Scientist: The target is a DUF6471 domain-containing protein from Betaproteobacteria.

Target sequence: MSEKIAPWASLAARVVRVALMRKDVGYAELARRLATTFGMHEDEKALASRVALGRVRLELFLQILHVIDAEPPMLWQTAFDVATPWEERAKAVILSEIRQIPPVSIDELVARLTTLGASFTQKTLAAHVTSGNLFLPDFLRCLVILRSRSLDAFIEYRDLVSAAASTPASGD

Starting minibinder: NRIEAIIAFVLLEMKLLLASYGRYMARVAEILAHGHHHHHGDDEEDLYSPETVERYSERFALQMREMERELAELRRELAAQ

In silico complex, binder last:
């Protein structure tokens, strides 16, 4: 049974829109900057549609922050200093978030992502976490699992908790 | 009730954090009891260095305090409805 746009996809769209609004960057200008810096072929309409649907990978979000000259969260700044390829920066961001709390195994993180409504198989989610290929909605699920406030400039943490609490769970 | 669901989620997350921290500290105690951890898993040694243990303990305390504050706020909101 299909669901409408999930609250996590809507939250991901909001994170991107707030980042753009804070820098007064529209989608036409964003598309131009992504084309110039990263060789991306996506036009304004396609980009806006993908953002609206929450079909943004963490890597693309980091590239967006870069081209709009937004300061990344403090925790992620070391990841940007050492990583060369952009998917490696996404891996480093995920690692920096995981390392803030006592060890949570990849299997445990993936099981909790599924509980919060992530739609990929657990095998695929594990591959996404380890390779840095997480979609932004699943990255936001990671942030609430890890109790991370890294995106407070773009979205209230309480809204992540609210989305998590509205997901069906096996118990009260 | 939405506020009750959020409270239940925060309580579950506190339980899970406590369990995770308990497992971590049990591993710390095991390592100390054996006296050394020679060359096996350099990344694992960084995970259990005295500096890292202190950092995780501080982070755990901060997270518990934050969740206690959130629960208090949510309970006030529930009482006001």
């Amino acid at each position: 049974m299909s669901e409408k746009i999930a609250p996590w996809a809507s939250l991901a769209a909001r994170v991107v829109r707030v980042a753009l609004m804070r820098k007064d960057v529209g989608y036409a200008e964003l598309a131009r900057r992504l084309a110039t810096t990263f060789g991306m072929h996506e036009d304004e309409k396609a980009l806006a549609s993908r953002v609206a649907l929450g079909r943004v990978r963490l890597e693309l979000f980091l590239q967006i922050l870069h081209v709009i000259d937004a300061e990344p969260p403090m925790l992620w700044q070391t990841a940007f200093d050492v990583a060369t390829p952009w998917e490696e920066r996404a891996k480093a961001v995920i690692l920096s978030e995981i390392r803030q709390i006592p060890p949570v195994s990849i299997d445990e993180l993936v099981a909790r992502l599924t509980t919060l409504g992530a739609s990929f198989t657990q095998k695929t989610l594990a591959a996404h976490v380890t390779s840095g290929n997480l979609f932004l909605p699943d990255f936001l699920r990671c942030l609430v699992i890890l109790r991370s406030r890294s995106l407070d400039a773009f979205i209230e943490y309480r809204d992540l908790v609210s989305a998590a609490a509205s997901t069906p769970a096996s118990g009260d | 009730n939405r506020i009750e669901a959020i409270i239940a989620f925060v309580l579950l997350e506190m339980k899970l954090l406590l369990a995770s921290y308990g497992r971590y500290m049990a591993r710390v105690a095991e390592i100390l009891a054996h006296g050394h951890h020679h060359h096996h898993g350099d990344d694992e040694e960084d995970l259990y260095s005295p500096e890292t243990v202190e950092r995780y303990s501080e982070r755990f305390a901060l997270q518990m305090r934050e969740m206690e504050r959130e629960l208090a706020e949510l309970r006030r909101e529930l009482a006001a409805q």

Colleague: All structures here, and all verdicts on whether an edit helps, harms or preserves binding, are computed rather than measured.

Scientist: What does I6→M do, in the binder's first helix?

Colleague: Predicted affinity increases. Isoleucine rests against the target's S162 and A165, while the longer, flexible methionine also reaches R158 and V161. Covering more of that helix probably outweighs a few contacts lost elsewhere. This becomes the working design.

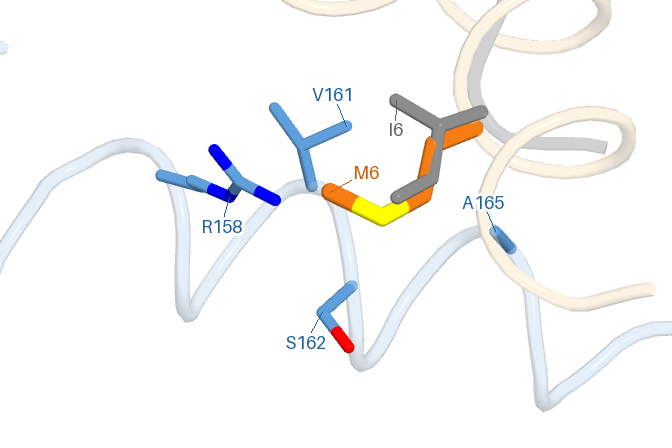
I6→M beside target R158, V161, S162 and A165, with the old side chain gray, the new one orange and target residues blue. In every panel, a dashed line is a polar contact in that particular model; some don't hold up in repeat predictions, and the text doesn't count them.

Scientist: And A5→G, next door?

Colleague: The score is essentially unchanged, so alanine stays. Its methyl group meets the target's A165, which glycine only grazes, suggesting that this contact contributes little.

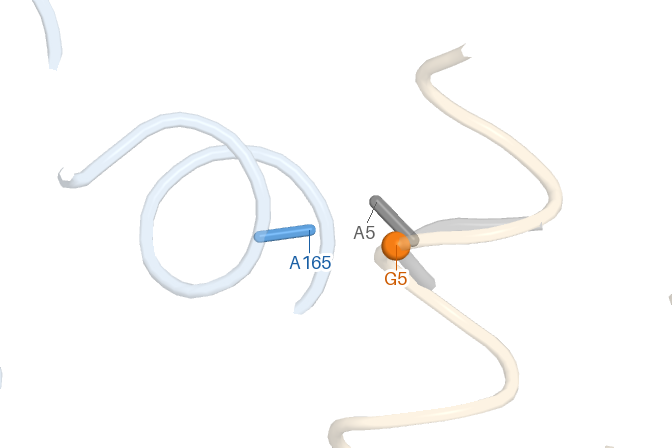
A5→G beside target A165.

Scientist: What about R2→K, A5→D, Y56→L and E70→A together?

Colleague: That variant is far inferior by the score, and it binds in a different predicted pose. D5 forms a salt bridge with target R158, but the other edited positions disengage. Gone are R2's hydrogen bond to target S162, Y56's hold on target residues 99–102, and E70's salt bridges to target R147 and R149. No single edit can be blamed.

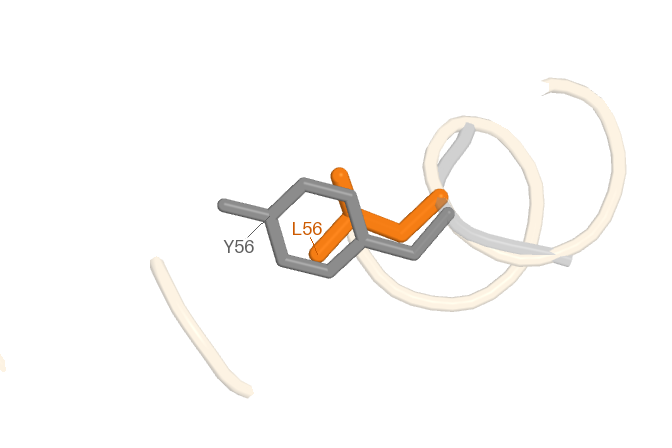
Y56→L, with the old binder laid onto the new pose and no target residue near enough to draw.

Scientist: Suppose the only edit is Y56→D, in the third helix.

Colleague: It is expected to be a weaker binder. Tyrosine hydrogen-bonds to the backbone of target R99 and I101 and lies against Q100, I101 and P102. Aspartate keeps only a contact with I101. Despite new contacts elsewhere, a short, charged side chain seems a poor substitute for a ring on this largely nonpolar loop.

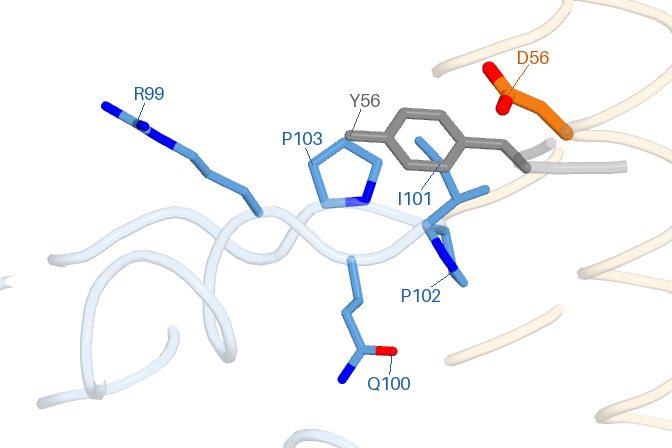
Y56→D beside target R99, Q100, I101, P102 and P103.

Scientist: How do F9→Q, E13→K, Y24→W and E45→Y fare?

Colleague: They underperform badly in silico, and no reliable binding arrangement emerges. In the working design, F9 sits against the target's nonpolar V144, V161 and A164, E13 pairs with target R112, and Y24 meets target P102. E45 has no lasting contact. Putting a polar group on that patch and a positive charge near arginine could both hurt, but their effects aren't separated.

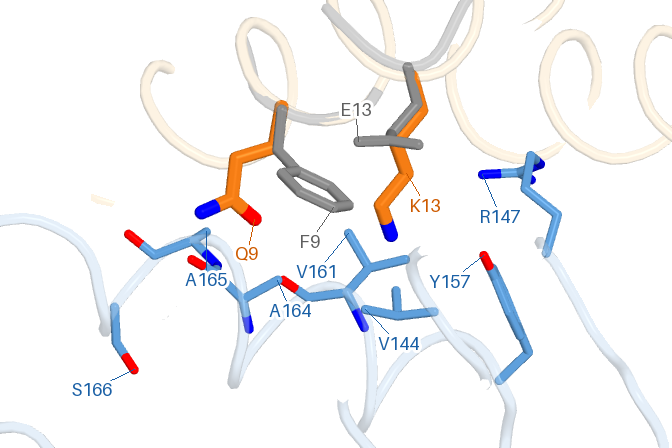
F9→Q and E13→K, laid onto the earlier pose, near target V144, R147, Y157, V161 and A164.

Scientist: What happens with E44→A, in the second helix?

Colleague: Predicted affinity holds steady, and the edit isn't kept. Glutamate only brushes target R99, so alanine has little to lose by making no stable contact.

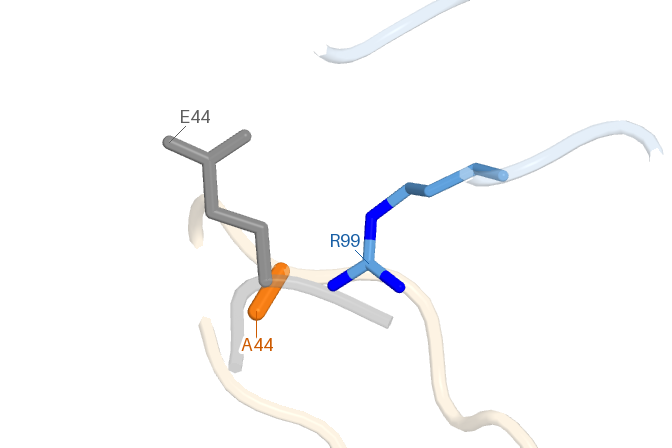
E44→A beside target R99.

Scientist: And E70→P, in the third helix?

Colleague: It scores about level with the working design, which keeps E70. Proline gives up the salt bridges to target R147 and R149 and the contact with Y157, and it usually strains a helix. However, binder E13 now pairs with R147 and binder Q63 hydrogen-bonds to that arginine's backbone, which may compensate.

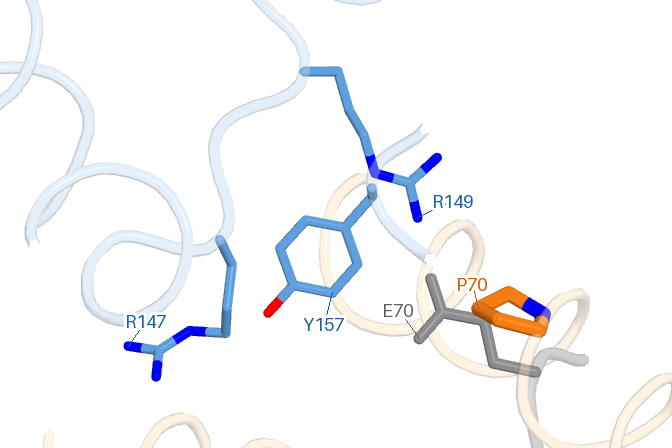
E70→P beside target R147, R149 and Y157.

Scientist: What about M67→Y, a helical turn away?

Colleague: The edit is expected to reduce affinity. Both side chains lean on target R147. Binder E70 loses its salt bridge to target R149, but that bridge looked dispensable with proline, and other contacts appear. The contacts don't really explain the drop.

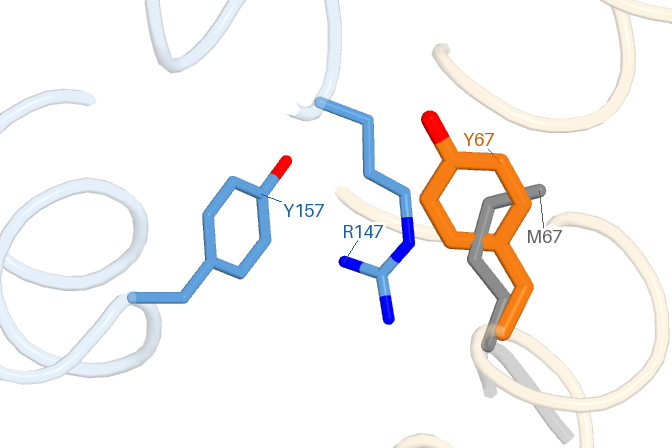
M67→Y beside target R147 and Y157.

Scientist: Take E13→I, E44→P, E45→R and E70→D as a set.

Colleague: Predicted affinity decreases sharply, and the binder can't be placed with confidence. Isoleucine cannot reproduce E13's salt bridge to target R112, and aspartate has less reach than E70 toward target R147 and R149. Positions 44 and 45 contribute little contact, though proline could disturb their helix. The cause remains unresolved.

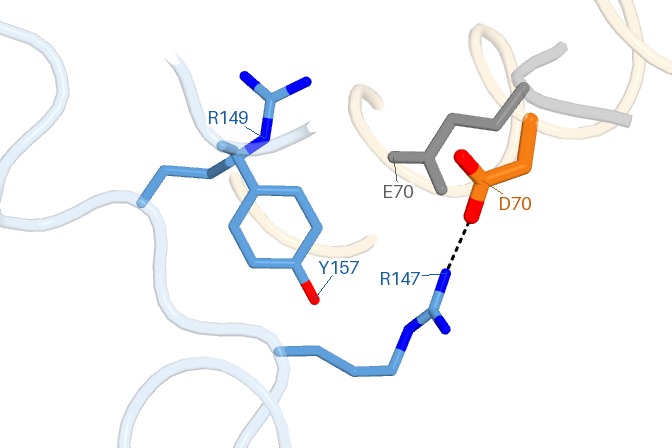
E70→D beside target R147, R149 and Y157.

Scientist: How about A5→S, V10→F, R23→L and E70→W?

Colleague: This is expected to be a much weaker binder, with no dependable pose. The edits remove the acid at 70 and the charge that pairs R23 with target E108. They also put a large ring where V10 just skims target V161, and a hydroxyl near target A165. Lost charge pairing or crowding could be responsible.

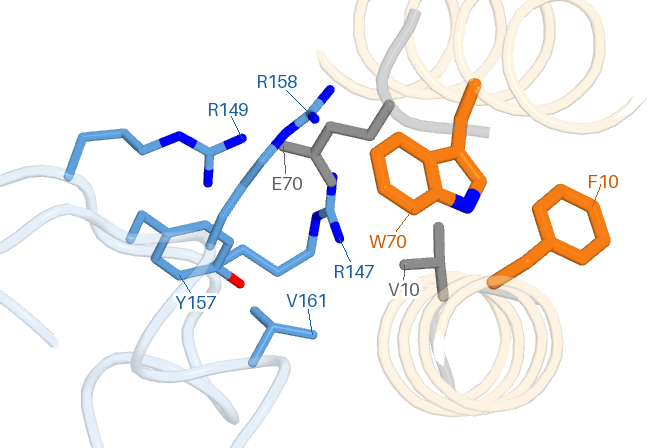
E70→W and V10→F near target R147, R149, Y157, R158 and V161.

Scientist: And F9→L, V10→E, E70→D and E77→N?

Colleague: The variant is greatly inferior by the score, and its placement is uncertain. Leucine offers less surface than F9 to the target's nonpolar patch, E10 brings a charge beside it, and D70 shortens an acid. Neutral asparagine cannot keep E77's salt bridge to target R158. Any of these might contribute.

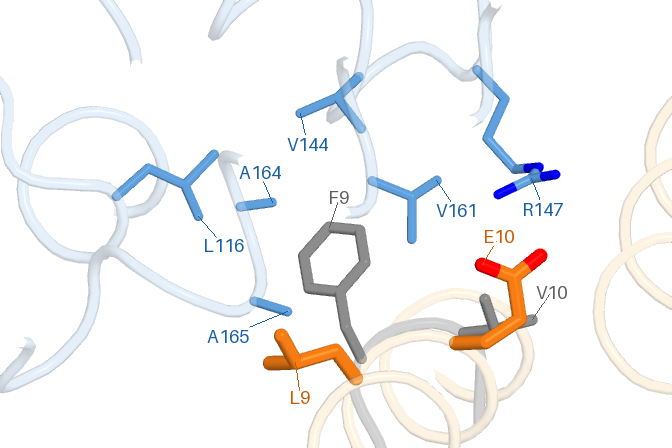
F9→L and V10→E, laid onto the earlier pose, near target L116, V144, V161 and A164.

Scientist: What do R55→F, L62→R, Q63→H and L71→I do, all in the third helix?

Colleague: Together they outperform the working design in silico, and all are carried forward. R55 was hardly in contact with target R99, whereas phenylalanine settles against target Q100. H63 stays against target R147 but lacks glutamine's hydrogen bond to the L146 backbone. Positions 62 and 71 make no stable target contact before or after.

Elsewhere, binder L17 and Y21 gain contact with target P102, and binder Y56 with P103, though Y24 leaves P102 and Y56 leaves Q100. Better coverage of this loop may explain the gain, but no edit can take individual credit.

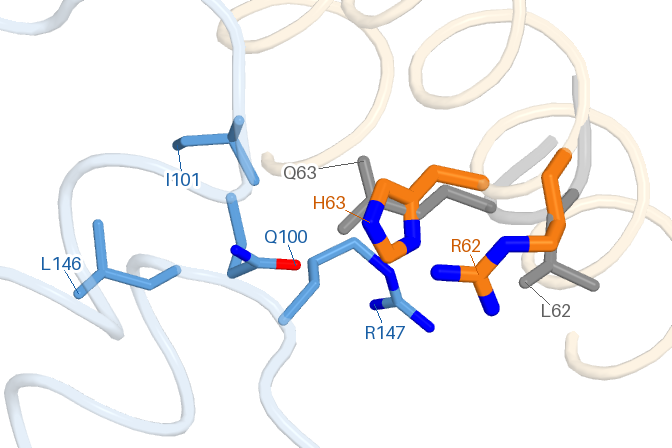
Q63→H and L62→R near target Q100, I101, L146 and R147.

Scientist: From there, what about F9→H, V10→L, L16→Y and Y24→K?

Colleague: They are expected to reduce affinity substantially. H9 touches target A164 and A165 but loses phenylalanine's contacts with V144 and V161. L10 does reach V161, while Y16 and K24 still meet target R112 and P103, respectively. Binder Y21, L47 and F55 also lose their contacts around the proline loop. Poorer nonpolar coverage is a plausible cause, though it can't be pinned on H9 alone.

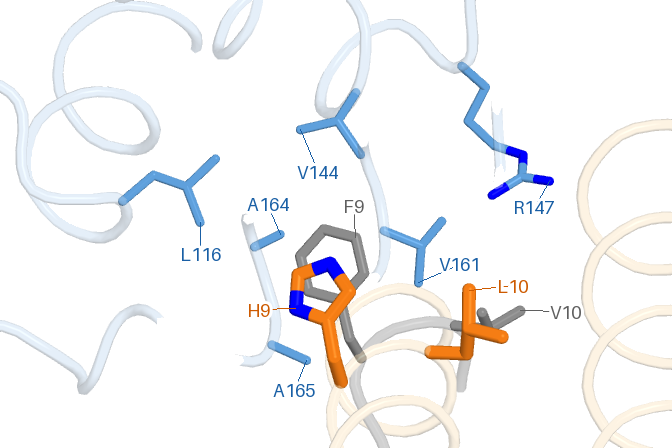
F9→H and V10→L near target L116, V144, V161, A164 and A165.

Scientist: And Y56→H on its own?

Colleague: Predicted affinity stays about the same, so tyrosine remains. Histidine loses the hydrogen bond to target R99's backbone and the contact with P103, yet still lies against I101 and P102. Given the result with aspartate, a ring here may matter more than the hydrogen bond.

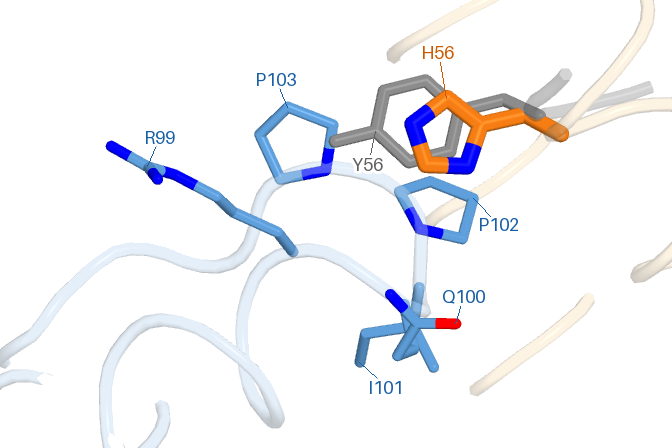
Y56→H beside target R99, Q100, I101, P102 and P103.

Scientist: What comes of R2→Q, L16→T, S20→W and Y21→F?

Colleague: The variant neither outperforms nor underperforms in silico, and isn't adopted. Q2 keeps a hydrogen bond to target S162 and adds S166, while T16 swaps leucine's packing against target R112 for a hydrogen bond. Where serine made only glancing contact, W20 lies against target I101, V104 and E108, hydrogen-bonding to the last. F21, however, loosens from target P102. Gains and losses may cancel.

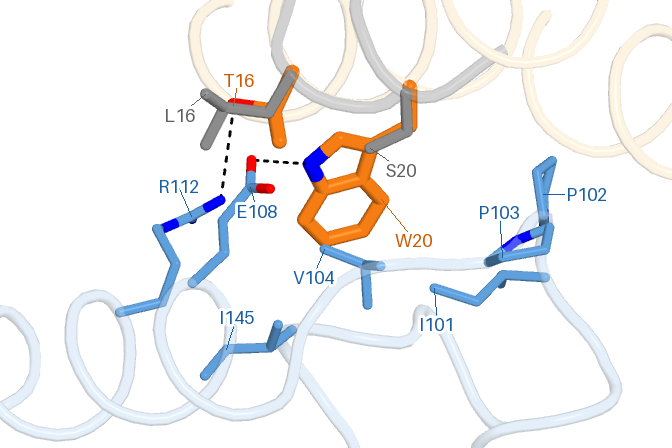
S20→W and L16→T near target I101, P102, P103, V104, E108 and R112.

Scientist: Which design comes out best overall?

Colleague: The one carrying I6→M, R55→F, L62→R, Q63→H and L71→I. It is superior to the start by the score, and its interface is confidently predicted.

Final sequence: NRIEAMIAFVLLEMKLLLASYGRYMARVAEILAHGHHHHHGDDEEDLYSPETVEFYSERFARHMREMEREIAELRRELAAQ

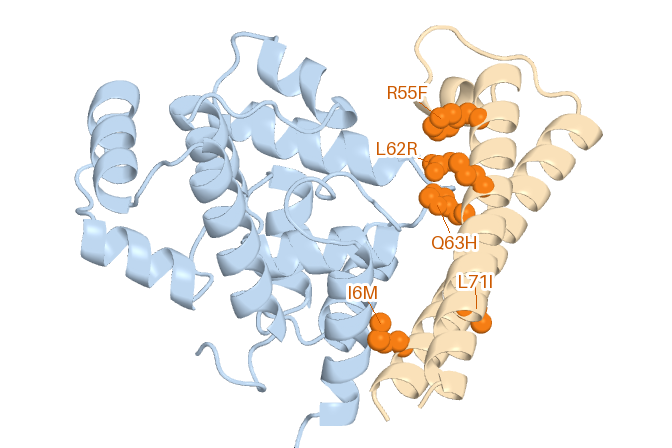
The final complex, with the target pale blue, the binder pale orange and side chains that differ from the start as orange spheres.

Scientist: So what does this target want from a binder?

Colleague: The predictions favor covering two surfaces. Along the target's helix from R158 to A165, they favor a long, flexible nonpolar side chain at binder position 6. Binder F9 covers neighboring V144, V161 and A164, and looks worth keeping, although it is only ever replaced alongside other edits. At the target's Q100–P103 stretch, they favor a ring at binder 56, tyrosine or histidine, with binder L17, Y21, Y24, L47 and F55 around it.

Charges complement these surfaces. In the final model, binder E13, E66, E70 and E77 pair with the target's R147, R149 and R158, and binder R23 with its E108, though E70 appears replaceable. Binder H63 and M67 rest against target R147.

The predictions argue against aspartate at 56, tyrosine at 67, and combinations that strip several nonpolar contacts or charge pairs at once.